# A minibinder interface on a bacterial methyltransferase-type DNA-binding domain

The surface covered by the binder consisted of a helix and a neighbouring loop on the target, a bacterial methylated-DNA-[protein]-cysteine S-methyltransferase DNA binding domain-containing protein. The helix presented valine and methionine side chains beside a serine and several charged residues, while the loop carried a pair of tryptophans.

The target sequence was: MGLDRAAELMAVCERIPAGRVASYGMVGAEMGVSGLVAGKWLDRWGEQTCWWRVVGAKGYLLVARRDAGLAVVQRSMLEGEGVEFDEMGRVRGEYFVEGL

The starting minibinder, 93 residues long, was: MSEEEAEKFLDEVIEKYAKSLSEEEKEELRETVKKYRDELINVVKEAAEKGSLKEKLKVIMSKAPEYHKDPELKHLVRILAFIHEAFKEAAKQ

Here is the predicted structure of the unmutated complex.
């Protein structure tokens, strides 16, 4: 059961192109769960995915709540792909995919 | 940036990153650095030659998505992120 969901999570996250982001809610909707559940699955199984492309719906890097160093990695990876942040540390809305 | 300056820059970045590590993790870091030191020095030198912070960041993080998929390269990915942060800090001055 959990391994099937981990494979599905990987497949969904792979749909996010380099230089774009999706919200936890978008990932969750594609898998038939809430953004909260998608976030827990990314924490548990997301290591092998493009997890850095998943952010809060308002553009915040929510991994900072549990690991400030990981938030540094996430921001660096996104900026390296050309993603821009506003002065409040949010991914700008133009980088969000329209859908998954 | 000279080879010597890039080595010093990299060593300071690695030292800063290592402060968060256990002694066992520091051993893993040492092996990673031994294997990838020349590549990391070249990343620092190439980034230093770019005129904009945006171009520096692209150079630094270009291979991070590939490296991130290999658990043995976790330290490498984090070093790259810390190099990125060091260039951002330097640009403030």
């Amino acid at each position: 059961m959990g391994l099937d969901r981990a494979a599905e999570l990987m497949a969904v996250c792979e749909r996010i192109p380099a230089g774009r982001v999706a919200s936890y809610g978008m990932v969750g909707a594609e898998m038939g769960v809430s953004g909260l559940v998608a976030g827990k699955w990314l924490d548990r199984w997301g290591e092998q995915t493009c997890w850095w492309r998943v952010v809060g719906a308002k553009g915040y890097l929510l991994v900072a709540r549990r690991d400030a160093g990981l938030a540094v990695v996430q921001r660096s990876m996104l900026e390296g792909e050309g993603v821009e942040f506003d002065e409040m540390g949010r991914v700008r809305g133009e980088y969000f995919v329209e859908g998954l | 940036m000279s080879e010597e300056e890039a080595e010093k820059f990299l060593d300071e970045v690695i030292e800063k990153y290592a402060k968060s590590l256990s002694e066992e993790e520091k051993e893993e870091l040492r092996e990673t650095v031994k294997k990838y030191r020349d590549e990391l020095i070249n990343v620092v030198k190439e980034a230093a030659e770019k005129g904009s912070l945006k171009e520096k960041l692209k150079v630094i993080m270009s291979k991070a998505p590939e490296y991130h998929k290999d658990p043995e390269l976790k330290h490498l990915v984090r070093i790259l992120a810390f190099i990125h942060e060091a260039f951002k800090e330097a640009a403030k001055q």

The binder met this surface with its third and fourth helices. From helix 3, Met61 and Ala64 lay against the target helix, and Pro65 and His68 against the loop. From helix 4, Ala81, His84, Glu85 and Lys88 faced the target between Val72 and Glu79.

Each variant was made from the best design so far, called the baseline, and compared with it. All structures and outcomes were obtained computationally, not measured by experiment.

## The seam between the binder helices and the target helix

The first variant, A81N/H84N, placed asparagines in helix 4, where Ala81 had rested on target Val73 and His84 had hydrogen-bonded to target Ser76 while touching Glu79. The calculation disfavored it, and the starting design remained the baseline. No reliable binding arrangement emerged. A polar amide may have suited the valine surface poorly, or the histidine ring may have been missed, but the two effects were not separated.

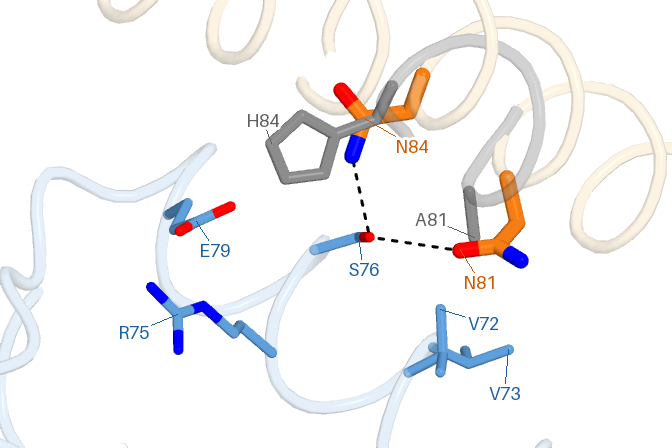
A81N/H84N near target Val73, Ser76 and Glu79, with old side chains in gray, new ones in orange and target residues in blue. These views use one predicted model apiece and draw its polar contacts as dashes; the description keeps to bonds found in a majority of the models.

P65Q replaced the helix 3 proline that lay against target Trp52. By the model, this variant was less likely to bind, and it was set aside. Its position on the target was uncertain, so the explanation is only an inference: a site facing an indole ring probably prefers a nonpolar side chain to an amide, which is costly to remove from water.

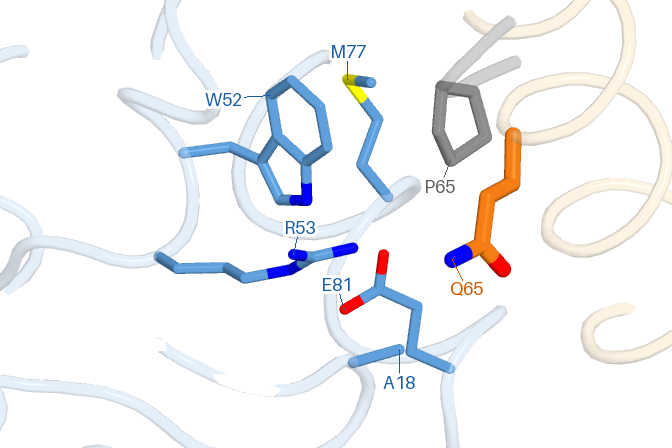
P65Q overlaid on the baseline pose, near target Trp52, Arg53 and Met77.

In M61H/F82Y, the outgoing methionine had touched target Ser76, Met77 and Gly80, whereas the phenylalanine had made no lasting contact. The pair was favored by the calculation and became the baseline. His61 hydrogen-bonded to both the backbone and side chain of target Ser76, and Tyr82 settled against target Val72. Binder Leu57 also reached target Gly80, and binder Arg78 formed a salt bridge with target Glu47. In exchange, Pro65 left target Trp52, and His68 lost its bonds to the target loop backbone. Either replacement could have supplied the gain, apparently by improving the fit along the target helix.

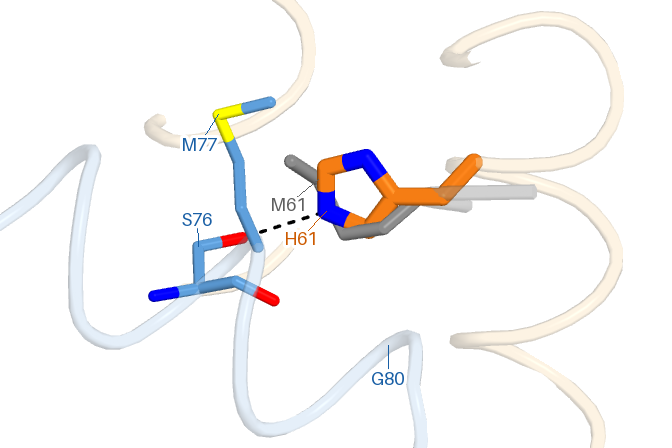
M61H beside target Ser76, Met77 and Gly80.

H61N/H68L exchanged the histidine bonded to target Ser76 together with the one lying against target Trp52 and Met77. The calculation strongly disfavored this variant, which was discarded. The model could not place it with confidence. Asparagine has a shorter reach than histidine, and a leucine side chain cannot form hydrogen bonds, so helix 3 may have lost support at either site or both.

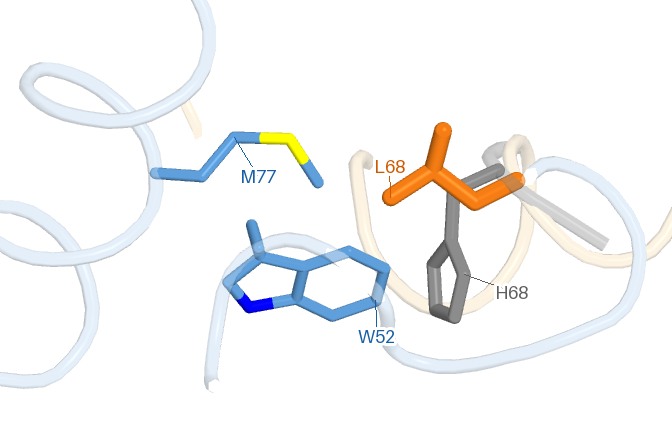
H68L overlaid on the baseline pose, with target Trp52 and Met77.

L57Y/V77F introduced aromatic rings in place of Leu57, which had touched target Glu79 and Gly80, and Val77, which had touched target Met77. The resulting design was more likely to bind, by the model, and both replacements were kept. Phe77 spread across target Trp52, Val73 and Met77, while Tyr57 only grazed target Glu79. Hydrogen bonds to the target Ser76 side chain shifted from binder His61 and His84 to the backbone of binder Ala81. Fuller coverage of the hydrophobic patch is a plausible reason for the gain, although V77F was not tested alone.

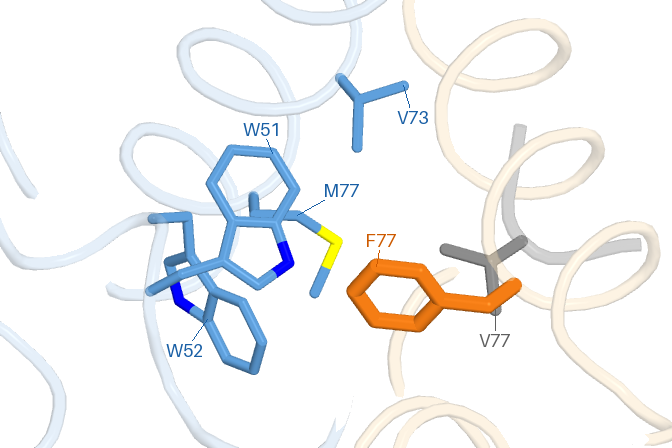
V77F among target Trp51, Trp52, Val73 and Met77.

Two small binder residues changed in A64W/A81P: Ala64, against target Met77, and Ala81, which touched target Val73 and bonded through its backbone to Ser76. By the model, binding was far less likely, and the baseline stood. The binder adopted a different pose, with Trp64 on target Arg75, Ser76 and Glu79, and Pro81 on target Met77. The original seam probably had no room for tryptophan, and proline, which lacks a backbone amide hydrogen, may have distorted helix 4.

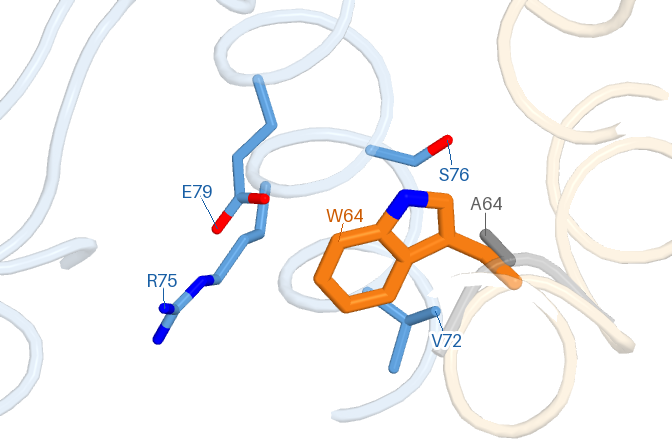
A64W near target Arg75, Ser76 and Glu79, with the earlier binder overlaid on the variant's pose.

## The scaffold and the central face of the binder

V13A shortened a helix 1 residue that had no persistent contact with the target. The calculation favored the replacement, and it was carried forward. Ala13 also stayed out of the interface, yet contacts shifted elsewhere. Binder His68 and Tyr82 bonded to the target backbone at Glu47 and Gly69, respectively, and binder Arg78 reached target Leu70. Meanwhile His61 left target Gly80, Phe77 left target Val73, and Ala81 lost its bond to target Ser76. The binder's helices may have repacked, but these contacts do not clearly explain the gain.

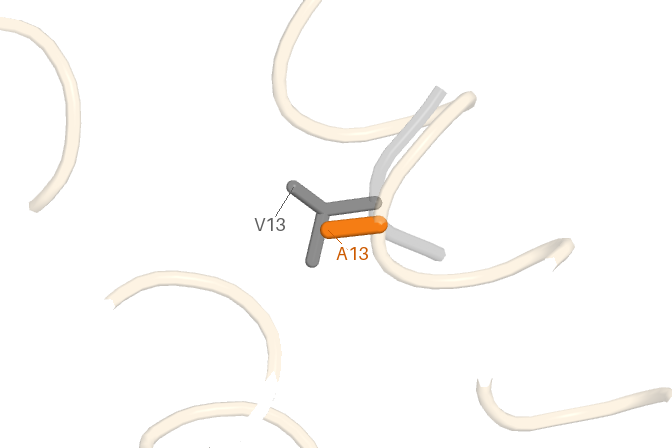
V13A in the binder, with no target residue close enough to be drawn.

P71L/R78L substituted leucine for the loop proline touching target Gln48 and for the arginine that paired with target Glu47 and lay along Leu70 and Val73. This combination was strongly disfavored by the calculation and was dropped. It yielded no dependable pose. An altered binder loop, a poor fit of leucine at position 78, or both could have been responsible, so the result did not establish a need for the salt bridge.

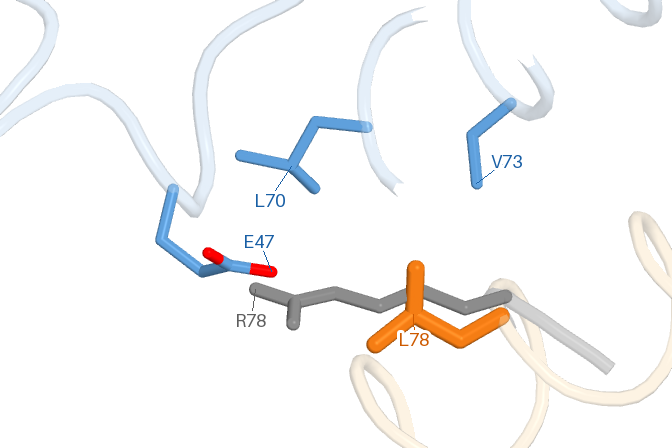
R78L overlaid on the baseline pose, near target Glu47, Leu70 and Val73.

A81G removed just the methyl group that had rested on target Val73. The model rated the variant more likely to bind, making it the new baseline. The Gly81 backbone hydrogen-bonded to target Ser76, and binder His84 switched its hydrogen bond from that serine to target Glu79. Binder His61 regained target Gly80, and Tyr82 reached target Val73. Glycine usually costs helix stability, but here its small size probably let the helices of the two proteins fit more closely.

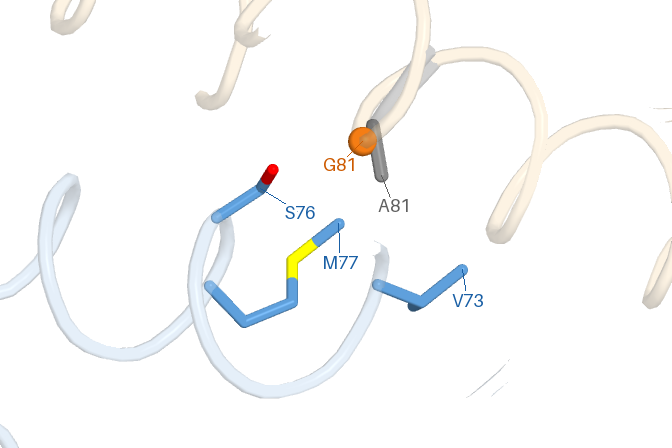
A81G opposite target Val73, Ser76 and Met77.

P65L/R78I replaced Pro65, by then without a steady target contact, and Arg78, still engaged with target Glu47, Leu70 and Val73. The calculation favored the pair, and both entered the baseline. Leu65 lay against target Trp52 and Met77, and Ile78 against target Gly69. Binder His61 moved its hydrogen bond from the target Ser76 backbone to target Glu81, and Tyr57 settled onto target Glu79. Gly81 lost its bond to target Ser76, and His68 its packing against target Thr49. The Glu47 salt bridge was thus dispensable in this setting, perhaps because leucine buried more of the hydrophobic patch, though the individual contributions remained unresolved.

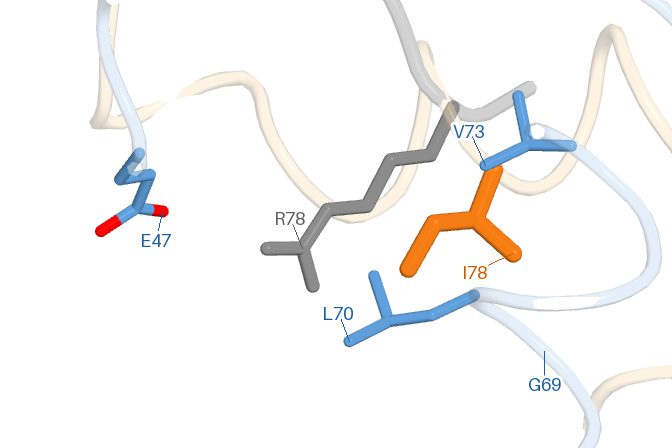
R78I with target Glu47, Gly69, Leu70 and Val73.

## The tryptophan patch and the charged edge

F77Y added a hydroxyl to the binder ring that contacted target Trp51, Trp52, Val73 and Met77. By the model, the tyrosine variant was less likely to bind, so phenylalanine stayed. Tyr77 lost target Trp52 while keeping the other partners. Binder His68 and Pro71 both parted from target Gln48, and His68 lost its bond to the target Thr49 backbone. The hydroxyl seems to have fitted poorly in this nonpolar site, disturbing the adjacent loop contacts.

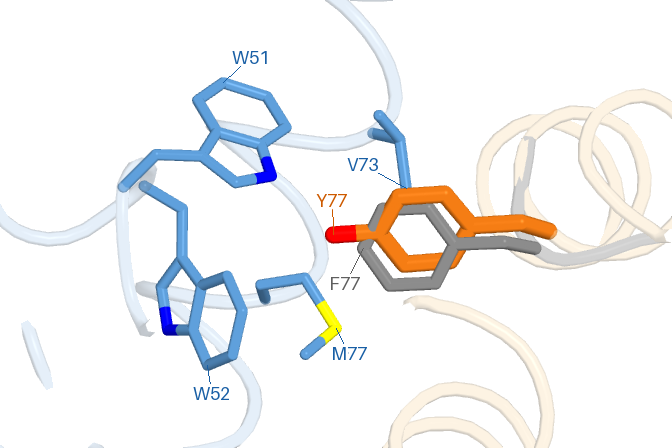
F77Y among target Trp51, Trp52, Val73 and Met77.

In G81A/K88V, the glycine had only brushed target Val72, Val73 and Ser76, and the lysine had formed a salt bridge with target Glu79 near the like-charged Arg75. The variant was disfavored by the calculation and was not retained. Ala81 pressed on target Val72 and Val73, and Val88 scarcely reached target Glu79. Binder Phe77 lost target Trp51, while Ile78 and Tyr82 left target Gly69, the isoleucine moving onto Val73. Given the earlier A81G result, the restored methyl probably contributed by holding the helices apart.

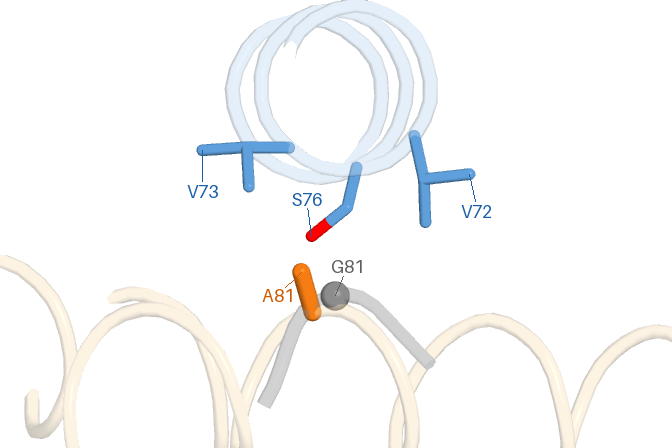
G81A opposite target Val72, Val73 and Ser76.

K88E, made alone, reversed the charge of the binder residue near target Arg75 and Glu79. The calculation showed no clear preference, and lysine was kept. Glu88 had no salt bridge and sat near the like charge of target Glu79, but binder Glu85 no longer did, and the lysine's repulsion from target Arg75 was gone. These effects may have cancelled, or charge at this edge may have mattered little.

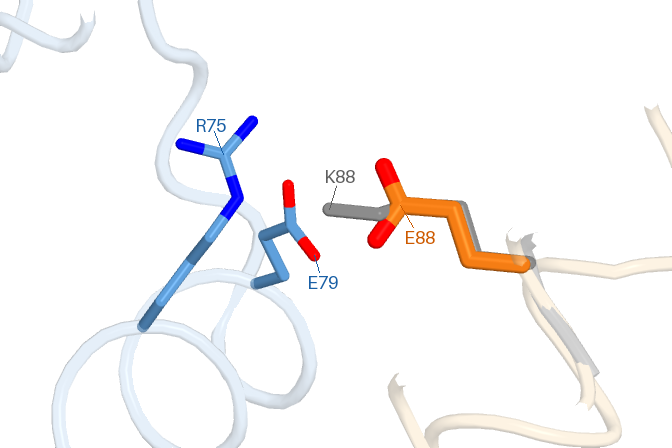
K88E near target Arg75 and Glu79.

F77G/Y82H altered two aromatic residues of helix 4: Phe77, which spanned target Trp51, Trp52, Val73 and Met77, and Tyr82, which covered target Gly69 and Val72. The model found this design far less likely to bind, and neither replacement was adopted. Gly77 made only glancing contact with target Val73, and His82 kept Val72 alone. New contacts from binder Ile78 to target Val73 and from His84 to target Glu79 did not compensate. Uncovering the hydrophobic patch was probably costly, although Y82H may have shared in the loss.

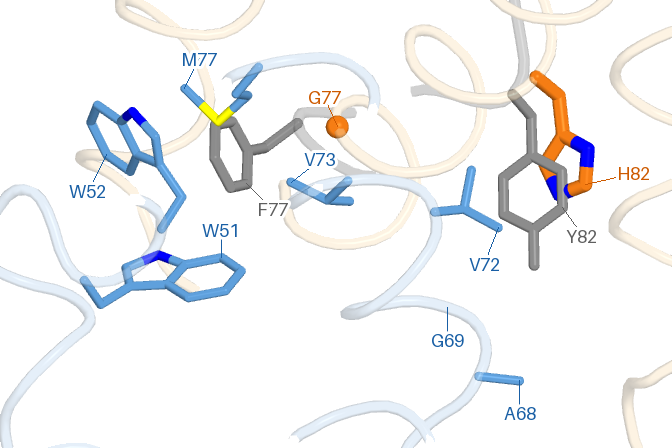
F77G/Y82H with target Trp51, Trp52, Gly69, Val72, Val73 and Met77.

## The target loop and the interface rim

H68I/K88Y replaced the histidine that touched target Gln48 and Trp52 and bonded to the Thr49 backbone, along with the lysine paired with target Glu79. It was heavily disfavored by the calculation, leaving the baseline unchanged. No well-defined complex was predicted. Together with H61N/H68L, this suggested that an aliphatic side chain cannot stand in for the flat, hydrogen-bonding ring of His68, though each variant carried a second replacement.

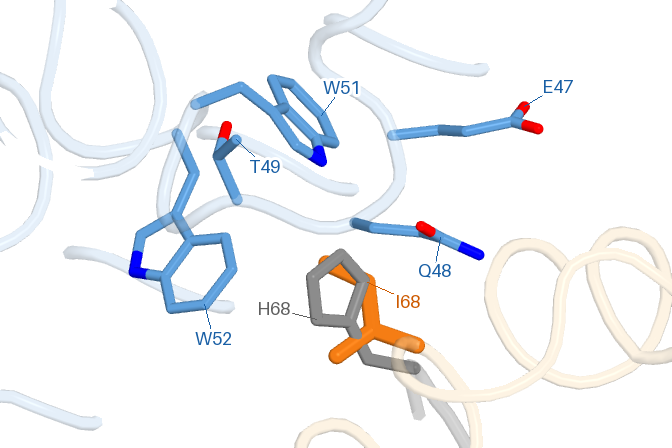
H68I overlaid on the baseline pose, near target Gln48, Thr49 and Trp52.

L65F enlarged the binder side chain resting on target Trp52 and Met77. Binding was about as likely as before, by the model, and leucine remained. Phe65 kept both partners and added target Cys50, while binder His68 gained a bond to the target Gln48 backbone. The added contacts brought no clear benefit, suggesting that leucine already supplied enough nonpolar cover.

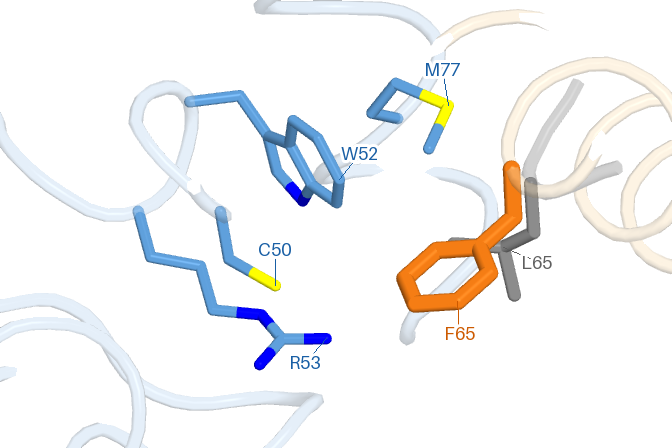
L65F beside target Cys50, Trp52 and Met77.

Y57W/H84G changed two binder neighbours of target Glu79: Tyr57 had leaned on it, and His84 had hydrogen-bonded to it while touching target Ser76. The calculation disfavored the pair by a wide margin, and it was abandoned. Trp57 preserved the tyrosine's contact, whereas Gly84 lost the hydrogen bond and hardly met the serine. Binder Gly81 gained a backbone bond to target Ser76, and Glu85 a contact with target Val72. Loss of the histidine, with another flexible glycine in helix 4, offers a likely explanation, but a cost from tryptophan could not be excluded.

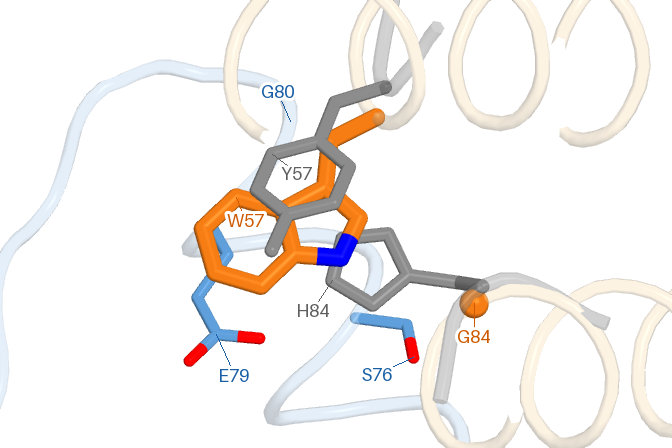
Y57W/H84G around target Ser76, Glu79 and Gly80.

P71N/E85R replaced the proline against target Gln48 and the glutamate lying near the like charge of target Glu79. The variant was neither clearly favored nor disfavored by the calculation, and the baseline was retained. Asn71 touched target Glu47 and Gln48 and hydrogen-bonded to the latter, as did the backbone of binder His68. Arg85 just skimmed target Val72. Hydrogen bonds at a rim compete with water, which may explain why these brought no evident gain.

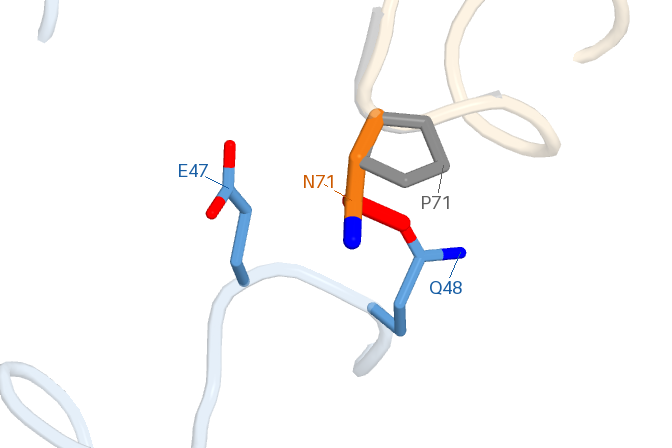
P71N beside target Glu47 and Gln48.

K69F/K88V made two binder lysines hydrophobic, of which Lys69 had lightly touched target Gln48 and Lys88 had paired with target Glu79. By the model, the variant was less likely to bind, and it was not carried forward. Phe69 remained at the fringe of target Gln48, and Val88 made no lasting contact. Both replacements apparently added nonpolar surface without burying it against the target. Since K88E had been tolerated, the lost salt bridge alone seemed an insufficient explanation.

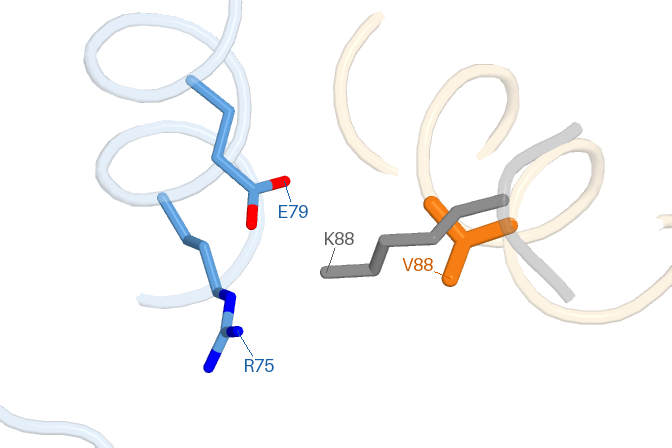
K88V near target Arg75 and Glu79.

## The interface as a whole

The best design combined V13A/L57Y/M61H/P65L/V77F/R78I/A81G/F82Y. The calculation strongly favored it over the starting design, and its interface was predicted with confidence.

Its sequence was: MSEEEAEKFLDEAIEKYAKSLSEEEKEELRETVKKYRDELINVVKEAAEKGSLKEKYKVIHSKALEYHKDPELKHLFIILGYIHEAFKEAAKQ

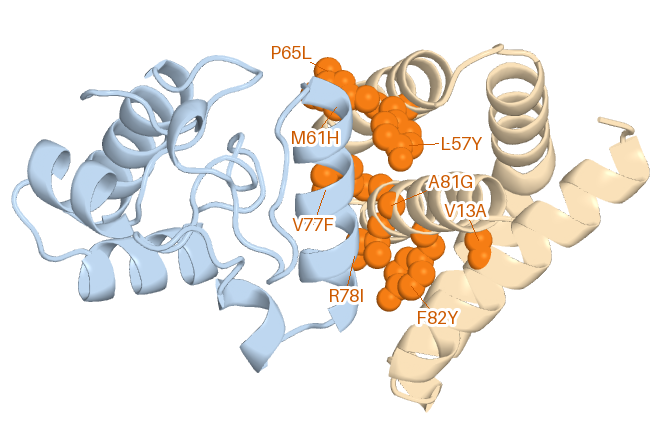
The whole final complex, with the target in pale blue, the binder in pale orange and side chains that differ from the start as orange spheres.

The predictions favored a binder that covered the hydrophobic patch of target Trp51, Trp52, Val73 and Met77. On the binder, this meant phenylalanine at position 77, leucine or phenylalanine at 65, and a small alanine at 64. Glycine was preferred at 81, where the helices met, while Ile78 and Tyr82 covered the target around Gly69. Binder histidines supplied both packing and hydrogen bonds around this centre: His61 to target Glu81, His68 to the target Thr49 backbone, and His84 to target Glu79. Binder Tyr57 also lay against that last residue. The evidence was most direct for positions 65, 77 and 81, and for Ala13 outside the interface, because each was tested alone.

Binder rim positions 71, 85 and 88 accepted other polar or charged residues. The predictions argued against a hydroxyl on the ring at 77, a polar amide at 65, and anything larger than glycine at 81. With the caution due to paired replacements, they also disfavored bulk at 64, glycine at 77 or 84, aliphatic residues at 68, and hydrophobic side chains on the rim, where the target offered little surface to bury them.